# Shaping an antibody Fv against a BON domain

A lone tryptophan, set on a helix beside a surface of strands and loops, was the landmark of this site on a BON domain-containing protein from Pseudomonadota.

Target: MCRPSLGVVGLSNDITIKPRPNTSEIRDNILVALDRARFDPASITVTAQGGKVNLTGSVESWYEREEASAAAWAAPGTTSVNNKITVA

Starting Fv: VH: EVQLVQSGAEVKKPGASVKVSCKASGYTFTEYAISWVRQAPGQRLEWMGYIKPKDNKTKYNEKFTGRVTITRDTSASTAYMELSSLRSEDTAVYYCARSLQDDNTEIIGILAYWGQGTLVTVSS VL: DIQMTQSPSSLSASVGDRVTITCRASQDISGLLNWYQQKPGKAPKLLLYYADTLESGVPSRFSGSGSGTDYTLTISSLQPEDFATYFCQQMLEAPWTFGGGTKVEIK

In silico complex, binder last:
């Protein structure tokens, strides 16, 4: 429910409060970051719960494993990262 | 029902090669890695390598460098492991195993389904 | 390569006993550890993965715990069908490596 912010004459604002990132937004931001780094979306699963992120799946190098962790930490709202990705 | 059925036991002389087959059924063959694992009598399991059937990508344990080749025939839903320059210490049961899919993600390191094993005996 | 050390190598137990098997990795493996059961003449059977997640169809008397380098498999009340050899396996980094096994025998 939006209220006019100040009641100033001649202005009407639909105030959209931008909430802190929810679990779905944190996960989606990480998935976008992984896609940008060219990870196969089927190779890594991201879950998030109250800022606690879990990464599972398989990658081919330690570089990729660390890059996935970095993507998770870079997402707004992340408070911990549990990296369960295997280097296959 | 996922099934992996392996070829029968083999007796080989040192220096020969062996090729073990693993016919898969009950799932889409191209979607899961097949690993090969061996077990010498009374010894621990040893991972030899895997193949991803979709793109024919392989990874090998360097312990077997130059001696192991893993292949597949997608039209026959069959993976193969060939071990060359056999030695008496290669006497073992050889298993194929398929990876696990957990929550729509393949975890190659989890060996969820196993063939019955193929005994390879190397003796002079 | 990551080395896996199991203990004990064997144990004798009676039906109904609580059995604990330990597995130690040469480095932190972040819970990337699987457990297998193997009966004589048979292929291994996956019991647990990610240290503590039960594979489908595995009885709830099997449980796993641990973190870092130290992991345990517990059978809360041993049943006749549980007499077998148990192996741990790390999956942090290929090559996958297995423990030496723990043989659970009838007392």

Nothing was assayed: all structures and effects on binding were model predictions. Binder residues carry the label VH or VL, numbered sequentially along each chain, and unlabelled residues belong to the target.

## Trial 1

VH p.Lys57Arg altered a salt bridge to Glu60, and VH p.Asn104Asp a position without steady contact. In CDR-L3, VL p.Leu92Tyr and VL p.Ala94Tyr enlarged residues that lay against Trp62 and Ala88, respectively, and shared backbone hydrogen bonds with Val87.

The modelled interface deteriorated sharply, leaving no reliable pose. The tyrosines may have crowded the backbone pairing.

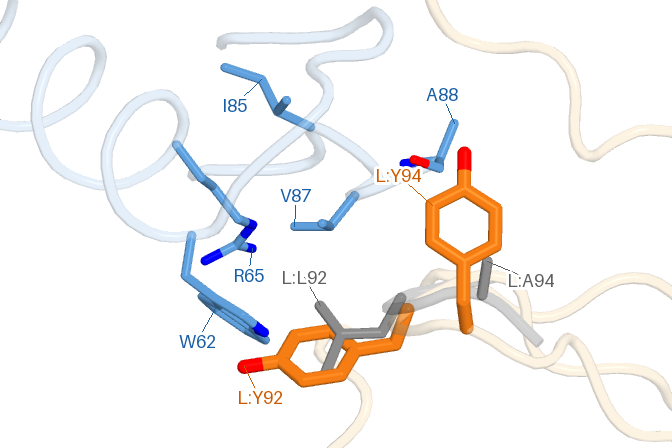
VL p.Leu92Tyr and VL p.Ala94Tyr overlaid on the earlier pose near Trp62 and Val87, with old side chains gray, new ones orange and target residues blue. Here and below, any dashes link polar atoms that lie close in one sampled model; some don't hold up in repeat predictions, and the text doesn't count them.

## Trial 2

VH p.Tyr50Thr removed a ring resting on Ala88, while VH p.Ile107Lys replaced a residue grazing Gly57 and Ser58.

The variant was a poorer predicted binder. VH Lys107 hydrogen-bonded to Thr45 and Thr56, but VH Thr50 lost Ala88, and VL Leu32 and VL Met91 left Thr86. New polar contacts, here and in CDR-H2, apparently did not repay the lost packing.

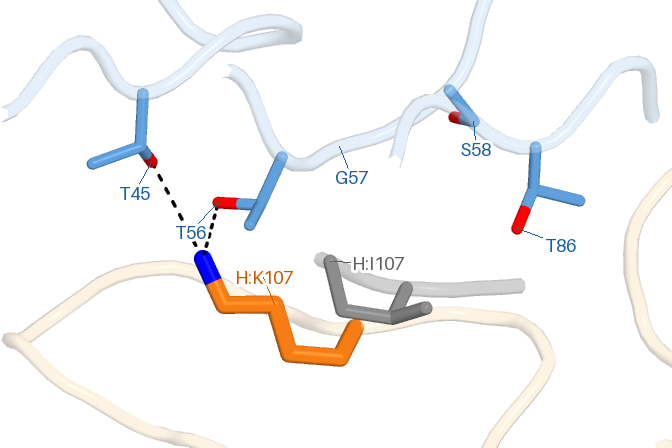
VH p.Ile107Lys with Thr45, Thr56 and Thr86.

## Trial 3

VH p.Lys52Arg, VH p.Ile108Ala and VL p.Ser30Trp changed residues in faint contact with Glu60, Ser58 and Arg65, respectively. VL p.Tyr50Trp enlarged the ring against Lys84.

By the model, binding became much less likely, and the Fv could not be placed with confidence. Two indoles may have been too bulky.

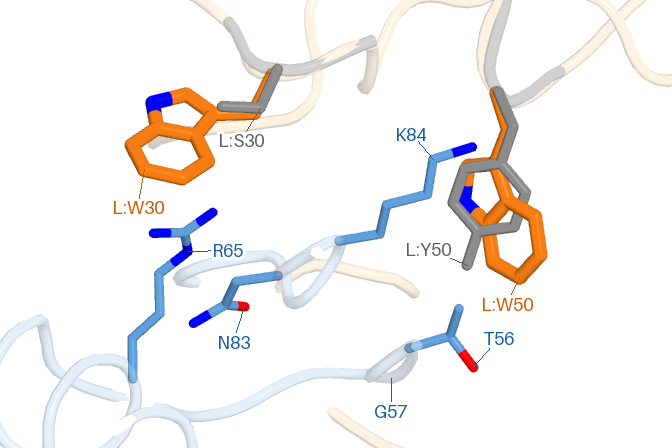
VL p.Ser30Trp and VL p.Tyr50Trp overlaid on the earlier pose near Arg65 and Lys84.

## Trial 4

VH p.Thr105Val removed a hydrogen bond to Thr45. VH p.Ile107Val and VL p.Ser30Tyr altered glancing contacts with Ser58 and Arg65, respectively.

Predicted binding was about the same, and the incumbent stayed. VH Val105 nestled against Ser43, Thr45, Thr56 and Gly57, perhaps offsetting the missing bond and VL Leu32's departure from Thr86.

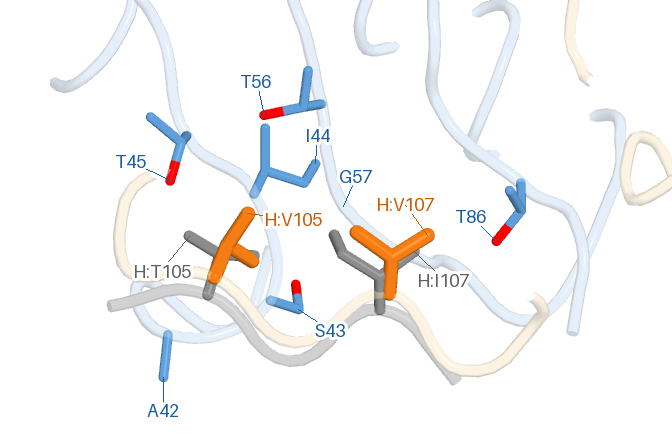
VH p.Thr105Val and VH p.Ile107Val with Ser43, Thr45 and Thr56.

## Trial 5

VL p.Leu32Phe enlarged a residue seated on Lys84 and Thr86, and VH p.Asn104Tyr one with no steady partner.

The pair was expected to reduce affinity greatly. No dependable pose emerged, possibly because a rigid ring fitted poorly in the leucine's space.

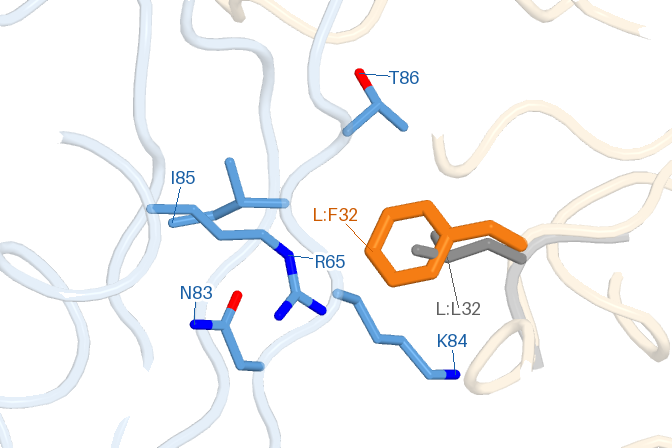
VL p.Leu32Phe overlaid on the earlier pose near Lys84 and Thr86.

## Trial 6

VH p.Lys57His replaced Glu60's salt-bridge partner, and VH p.Ile108Gln a residue brushing Ser58 and Ala88. VL p.Glu93Asp shortened a side chain that hydrogen-bonded to Trp62 and touched Val87.

The result was a far poorer predicted binder with an uncertain pose. Shorter side chains may have missed their partners, or glutamine may have been too polar.

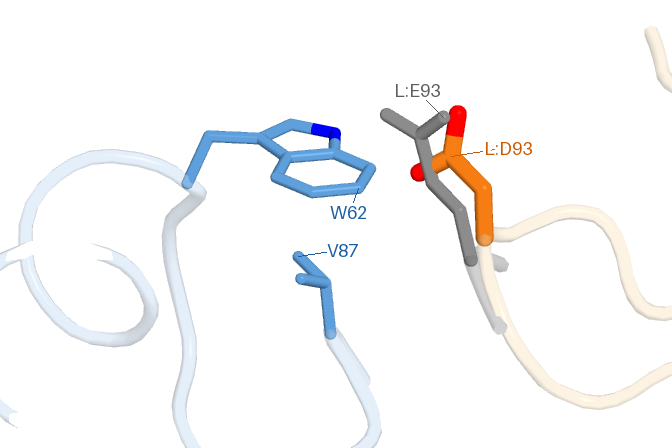
VL p.Glu93Asp overlaid on the earlier pose near Trp62 and Val87.

## Trial 7

VH p.Tyr50Phe took the hydroxyl from the ring on Ala88, VL p.Ser30Gly removed a side chain skimming Arg65 and Asn83, and VL p.Leu92Phe replaced the leucine on Trp62.

These changes were expected to hurt. Both phenylalanines kept the old contacts, but VL Gly30 had none, and VL Glu93 slipped off Val87. Those small losses offered only a partial explanation.

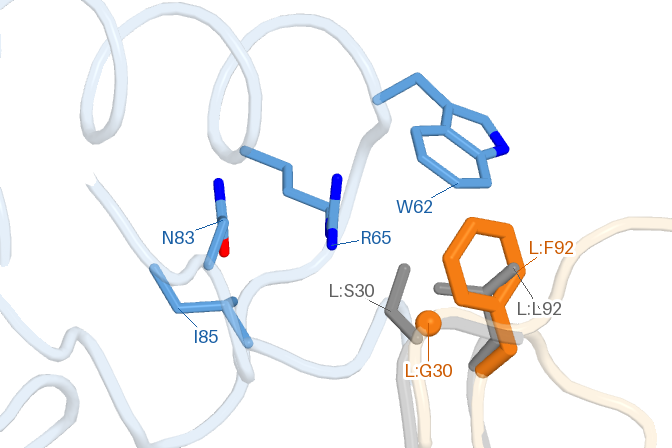
VL p.Leu92Phe and VL p.Ser30Gly with Trp62, Arg65 and Asn83.

## Trial 8

VH p.Ile108Thr changed the light contact with Ser58 and Ala88, alongside VL p.Leu92Tyr at the Trp62 contact.

The modelled interface deteriorated greatly, with no trustworthy pose. Either site may have needed a wholly nonpolar side chain.

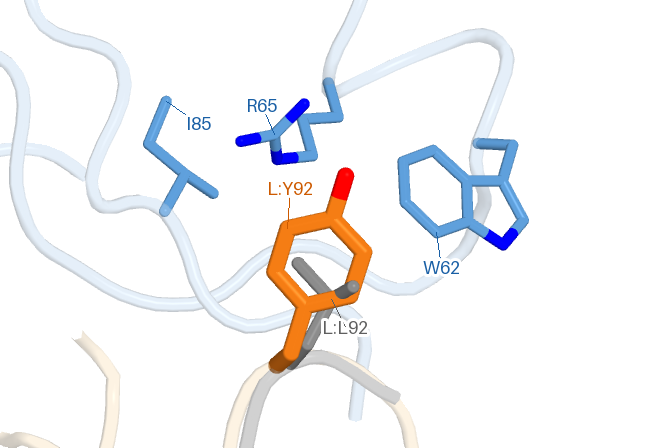
VL p.Leu92Tyr with Trp62, Arg65 and Ile85.

## Trial 9

VH p.Glu106Asp shortened a residue just reaching Ser58. VL p.Ser30Glu put an acid where serine had skimmed Arg65 and Asn83.

The modelled interface improved, and the variant became the incumbent. VL Glu30 formed a salt bridge with Arg65, while VH Asp103 gained Thr45 and VH Thr105 gained Ser43, although VL Leu32 lost Thr86. Charge pairing and a resettled CDR-H3 could both have contributed.

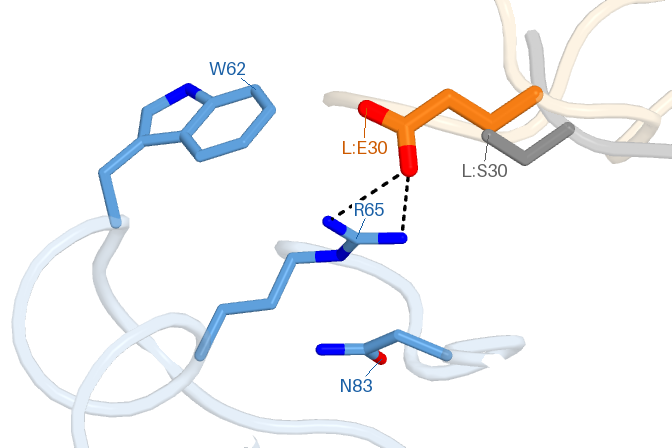
VL p.Ser30Glu with Trp62, Arg65 and Asn83.

## Trial 10

VH p.Asp55Lys and VH p.Gln101Arg changed residues without steady contacts. VH p.Thr105Val again removed the hydrogen bond to Thr45, and VH p.Ile107Val trimmed a residue by then resting on Thr56 and Gly57.

The set was expected to enhance affinity and was carried forward. VH Val105 spread over Ser43, Ile44, Thr45, Thr56 and Gly57. VH Asp102 gained a salt bridge to Lys84, and VH Asp103 a hydrogen bond to Thr56. Both valines had appeared in neutral trial 4, so context probably mattered, though neither new basic residue engaged the target.

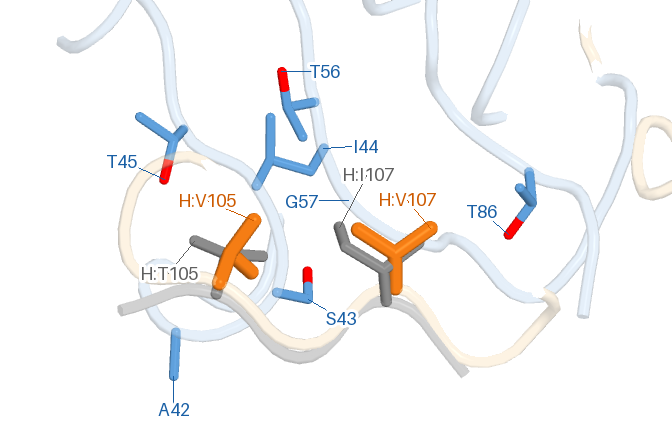
VH p.Thr105Val and VH p.Ile107Val with Ile44, Thr45, Thr56 and Gly57.

## Trial 11

VH p.Val107Arg replaced a marginal neighbour of Thr56, Ser58 and Thr86. VL p.Tyr50Ile removed the ring on Lys84, and VL p.Leu92Arg the leucine on Trp62.

Predicted binding fell far below the incumbent's. VH Arg107 hydrogen-bonded to Lys84's backbone and Thr86, but VL Ile50 and VH Asp102 both lost Lys84. VL Arg92 sat close to Arg65, probably adding repulsion.

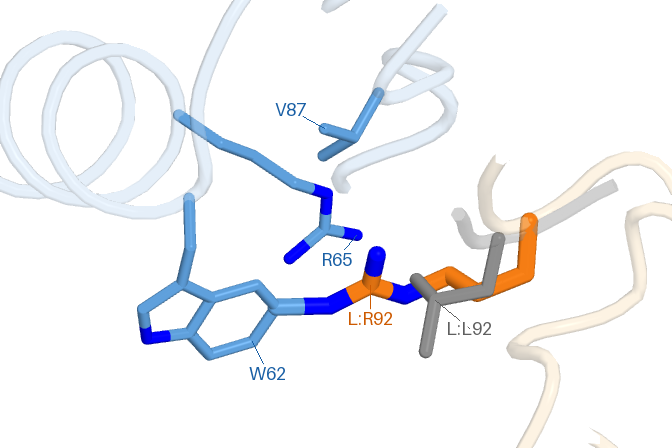
VL p.Leu92Arg with Trp62, Arg65 and Val87.

## Trial 12

VH p.Asp102Pro and VL p.Glu30Ser removed the acids paired with Lys84 and Arg65. VH p.Val107Ile enlarged a peripheral residue near Thr56, and VL p.Gly31Asp changed one without steady contact.

This variant was much less likely to bind, by the model, and its pose was unresolved. Lost charge pairing or proline's constraint on CDR-H3 could have been responsible.

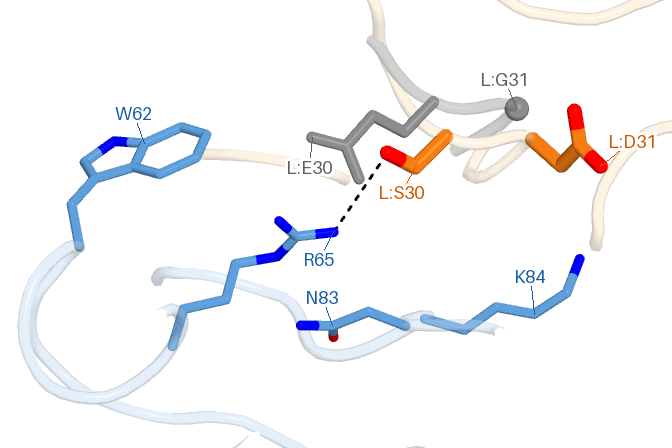
VL p.Glu30Ser and VL p.Gly31Asp with Arg65, Asn83 and Lys84.

## Trial 13

VH p.Asp102Pro and VL p.Glu30Tyr removed the same salt bridges. VH p.Asp103His replaced the hydrogen-bond partner of Thr45 and Thr56, and VH p.Asn104Lys a residue grazing Thr45.

The combination was expected to hurt badly and yielded no convincing pose. Stripping acids while stiffening the loop was a plausible cause.

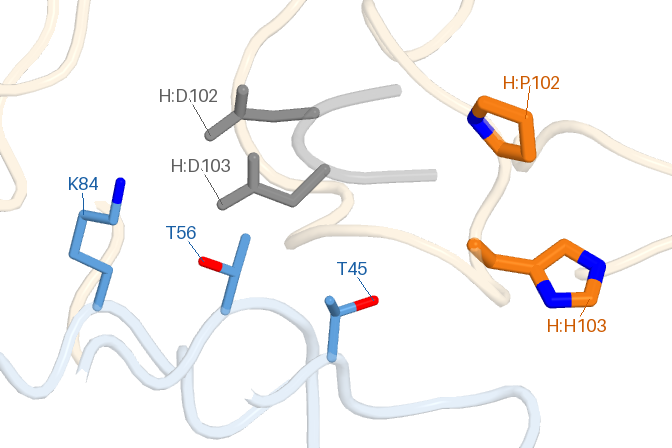
VH p.Asp103His and VH p.Asp102Pro overlaid on the earlier pose near Thr45, Thr56 and Lys84.

## Trial 14

VH p.Val105Thr restored a hydroxyl in the patch around Thr45 and Thr56. VH p.Ile108Leu reshaped a residue by then seated on Ser58 and Ala88, and VL p.Met91Gly deleted the side chain on Thr86.

Predicted affinity dropped steeply, with no settled pose. Packing had perhaps been disturbed on both chains at once.

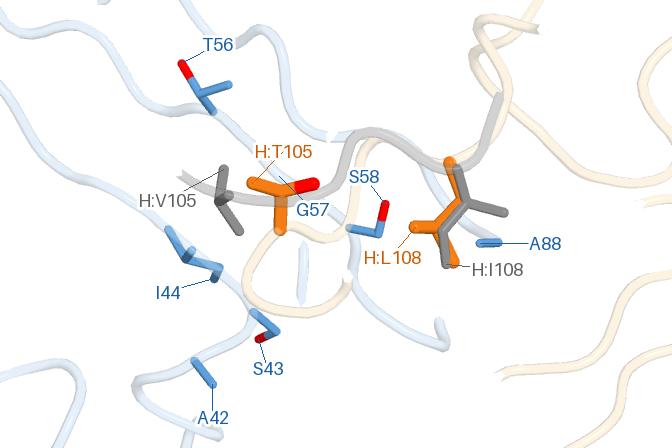
VH p.Val105Thr and VH p.Ile108Leu overlaid on the earlier pose near Thr56, Ser58 and Ala88.

## Trial 15

VH p.Tyr50Leu replaced the ring on Ala88, VH p.Asp103Glu lengthened the partner of Thr45 and Thr56, and VL p.Leu92Phe revisited the Trp62 contact.

The model found binding about equally likely, so the incumbent remained. VH Leu50 lost Ala88 and VH Glu103 shifted to Thr47, while VL Phe92 lay against both Trp62 and Arg65, possibly compensating.

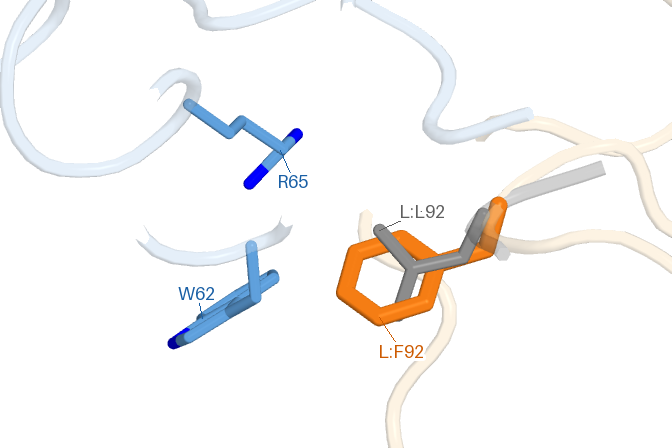
VL p.Leu92Phe with Trp62 and Arg65.

## Trial 16

VH p.Asp102Val replaced the acid that touched Thr56 and paired with Lys84. VL p.Met91Phe and VL p.Glu93Arg changed residues resting on Thr86 and Val87, respectively.

This was a better predicted binder and became the incumbent. VH Val102 kept Thr56, VL Phe91 made a backbone hydrogen bond to Thr86, and VL Arg93 lay along Trp62 and Val87. VL Leu32 regained Thr86, and hydrogen bonds formed from VL Tyr50 to Lys84 and from VH Asp106 to Ser58. Together these gains apparently outweighed the lost salt bridge.

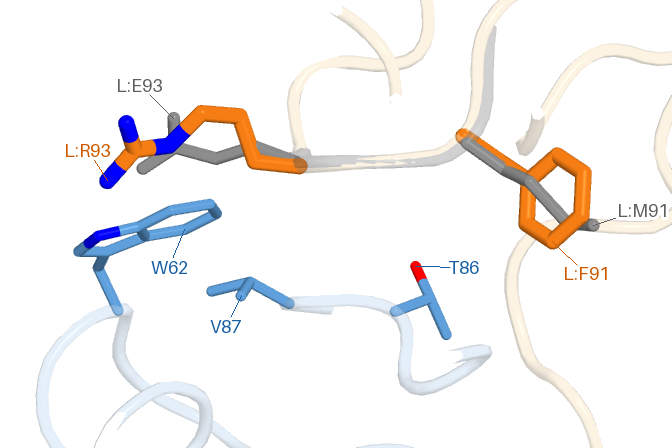
VL p.Glu93Arg and VL p.Met91Phe with Trp62, Thr86 and Val87.

## The resulting design and the target's preferences

The best design combined the changes of trials 9, 10 and 16. It was a far better predicted binder than the start, with a confidently modelled interface.

Final Fv: VH: EVQLVQSGAEVKKPGASVKVSCKASGYTFTEYAISWVRQAPGQRLEWMGYIKPKKNKTKYNEKFTGRVTITRDTSASTAYMELSSLRSEDTAVYYCARSLRVDNVDVIGILAYWGQGTLVTVSS VL: DIQMTQSPSSLSASVGDRVTITCRASQDIEGLLNWYQQKPGKAPKLLLYYADTLESGVPSRFSGSGSGTDYTLTISSLQPEDFATYFCQQFLRAPWTFGGGTKVEIK

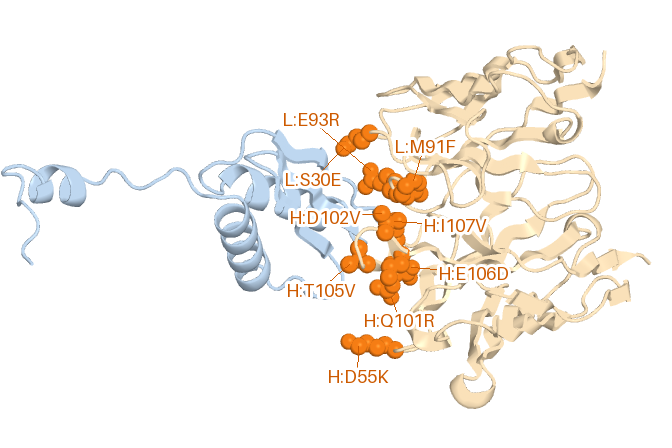
The final complex, with the target pale blue, the binder pale orange and side chains differing from the start as orange spheres.

Because changes always came in groups, preferences at single positions remained inferences. The predictions favored backbone pairing of VL Leu92 and VL Ala94 with Val87, with VL Leu92 and VL Arg93 covering Trp62 and an acid at VL position 30 facing Arg65. VL Leu32 and the aromatic VL Tyr50 and VL Phe91 held the stretch from Lys84 to Thr86.

In CDR-H3, they favored compact nonpolar side chains, VH Val102, VH Val105 and VH Ile108, around Thr56 to Ser58, with VH Asp103 supplying hydrogen bonds. VH Lys57 paired with Glu60, while VH Tyr50, VH Lys59 and VL Trp96 surrounded Ala88.

The predictions disfavored every set that replaced VH Ile108, VH Lys57 or VL Tyr50, put proline at VH position 102, or put tyrosine or arginine at VL position 92.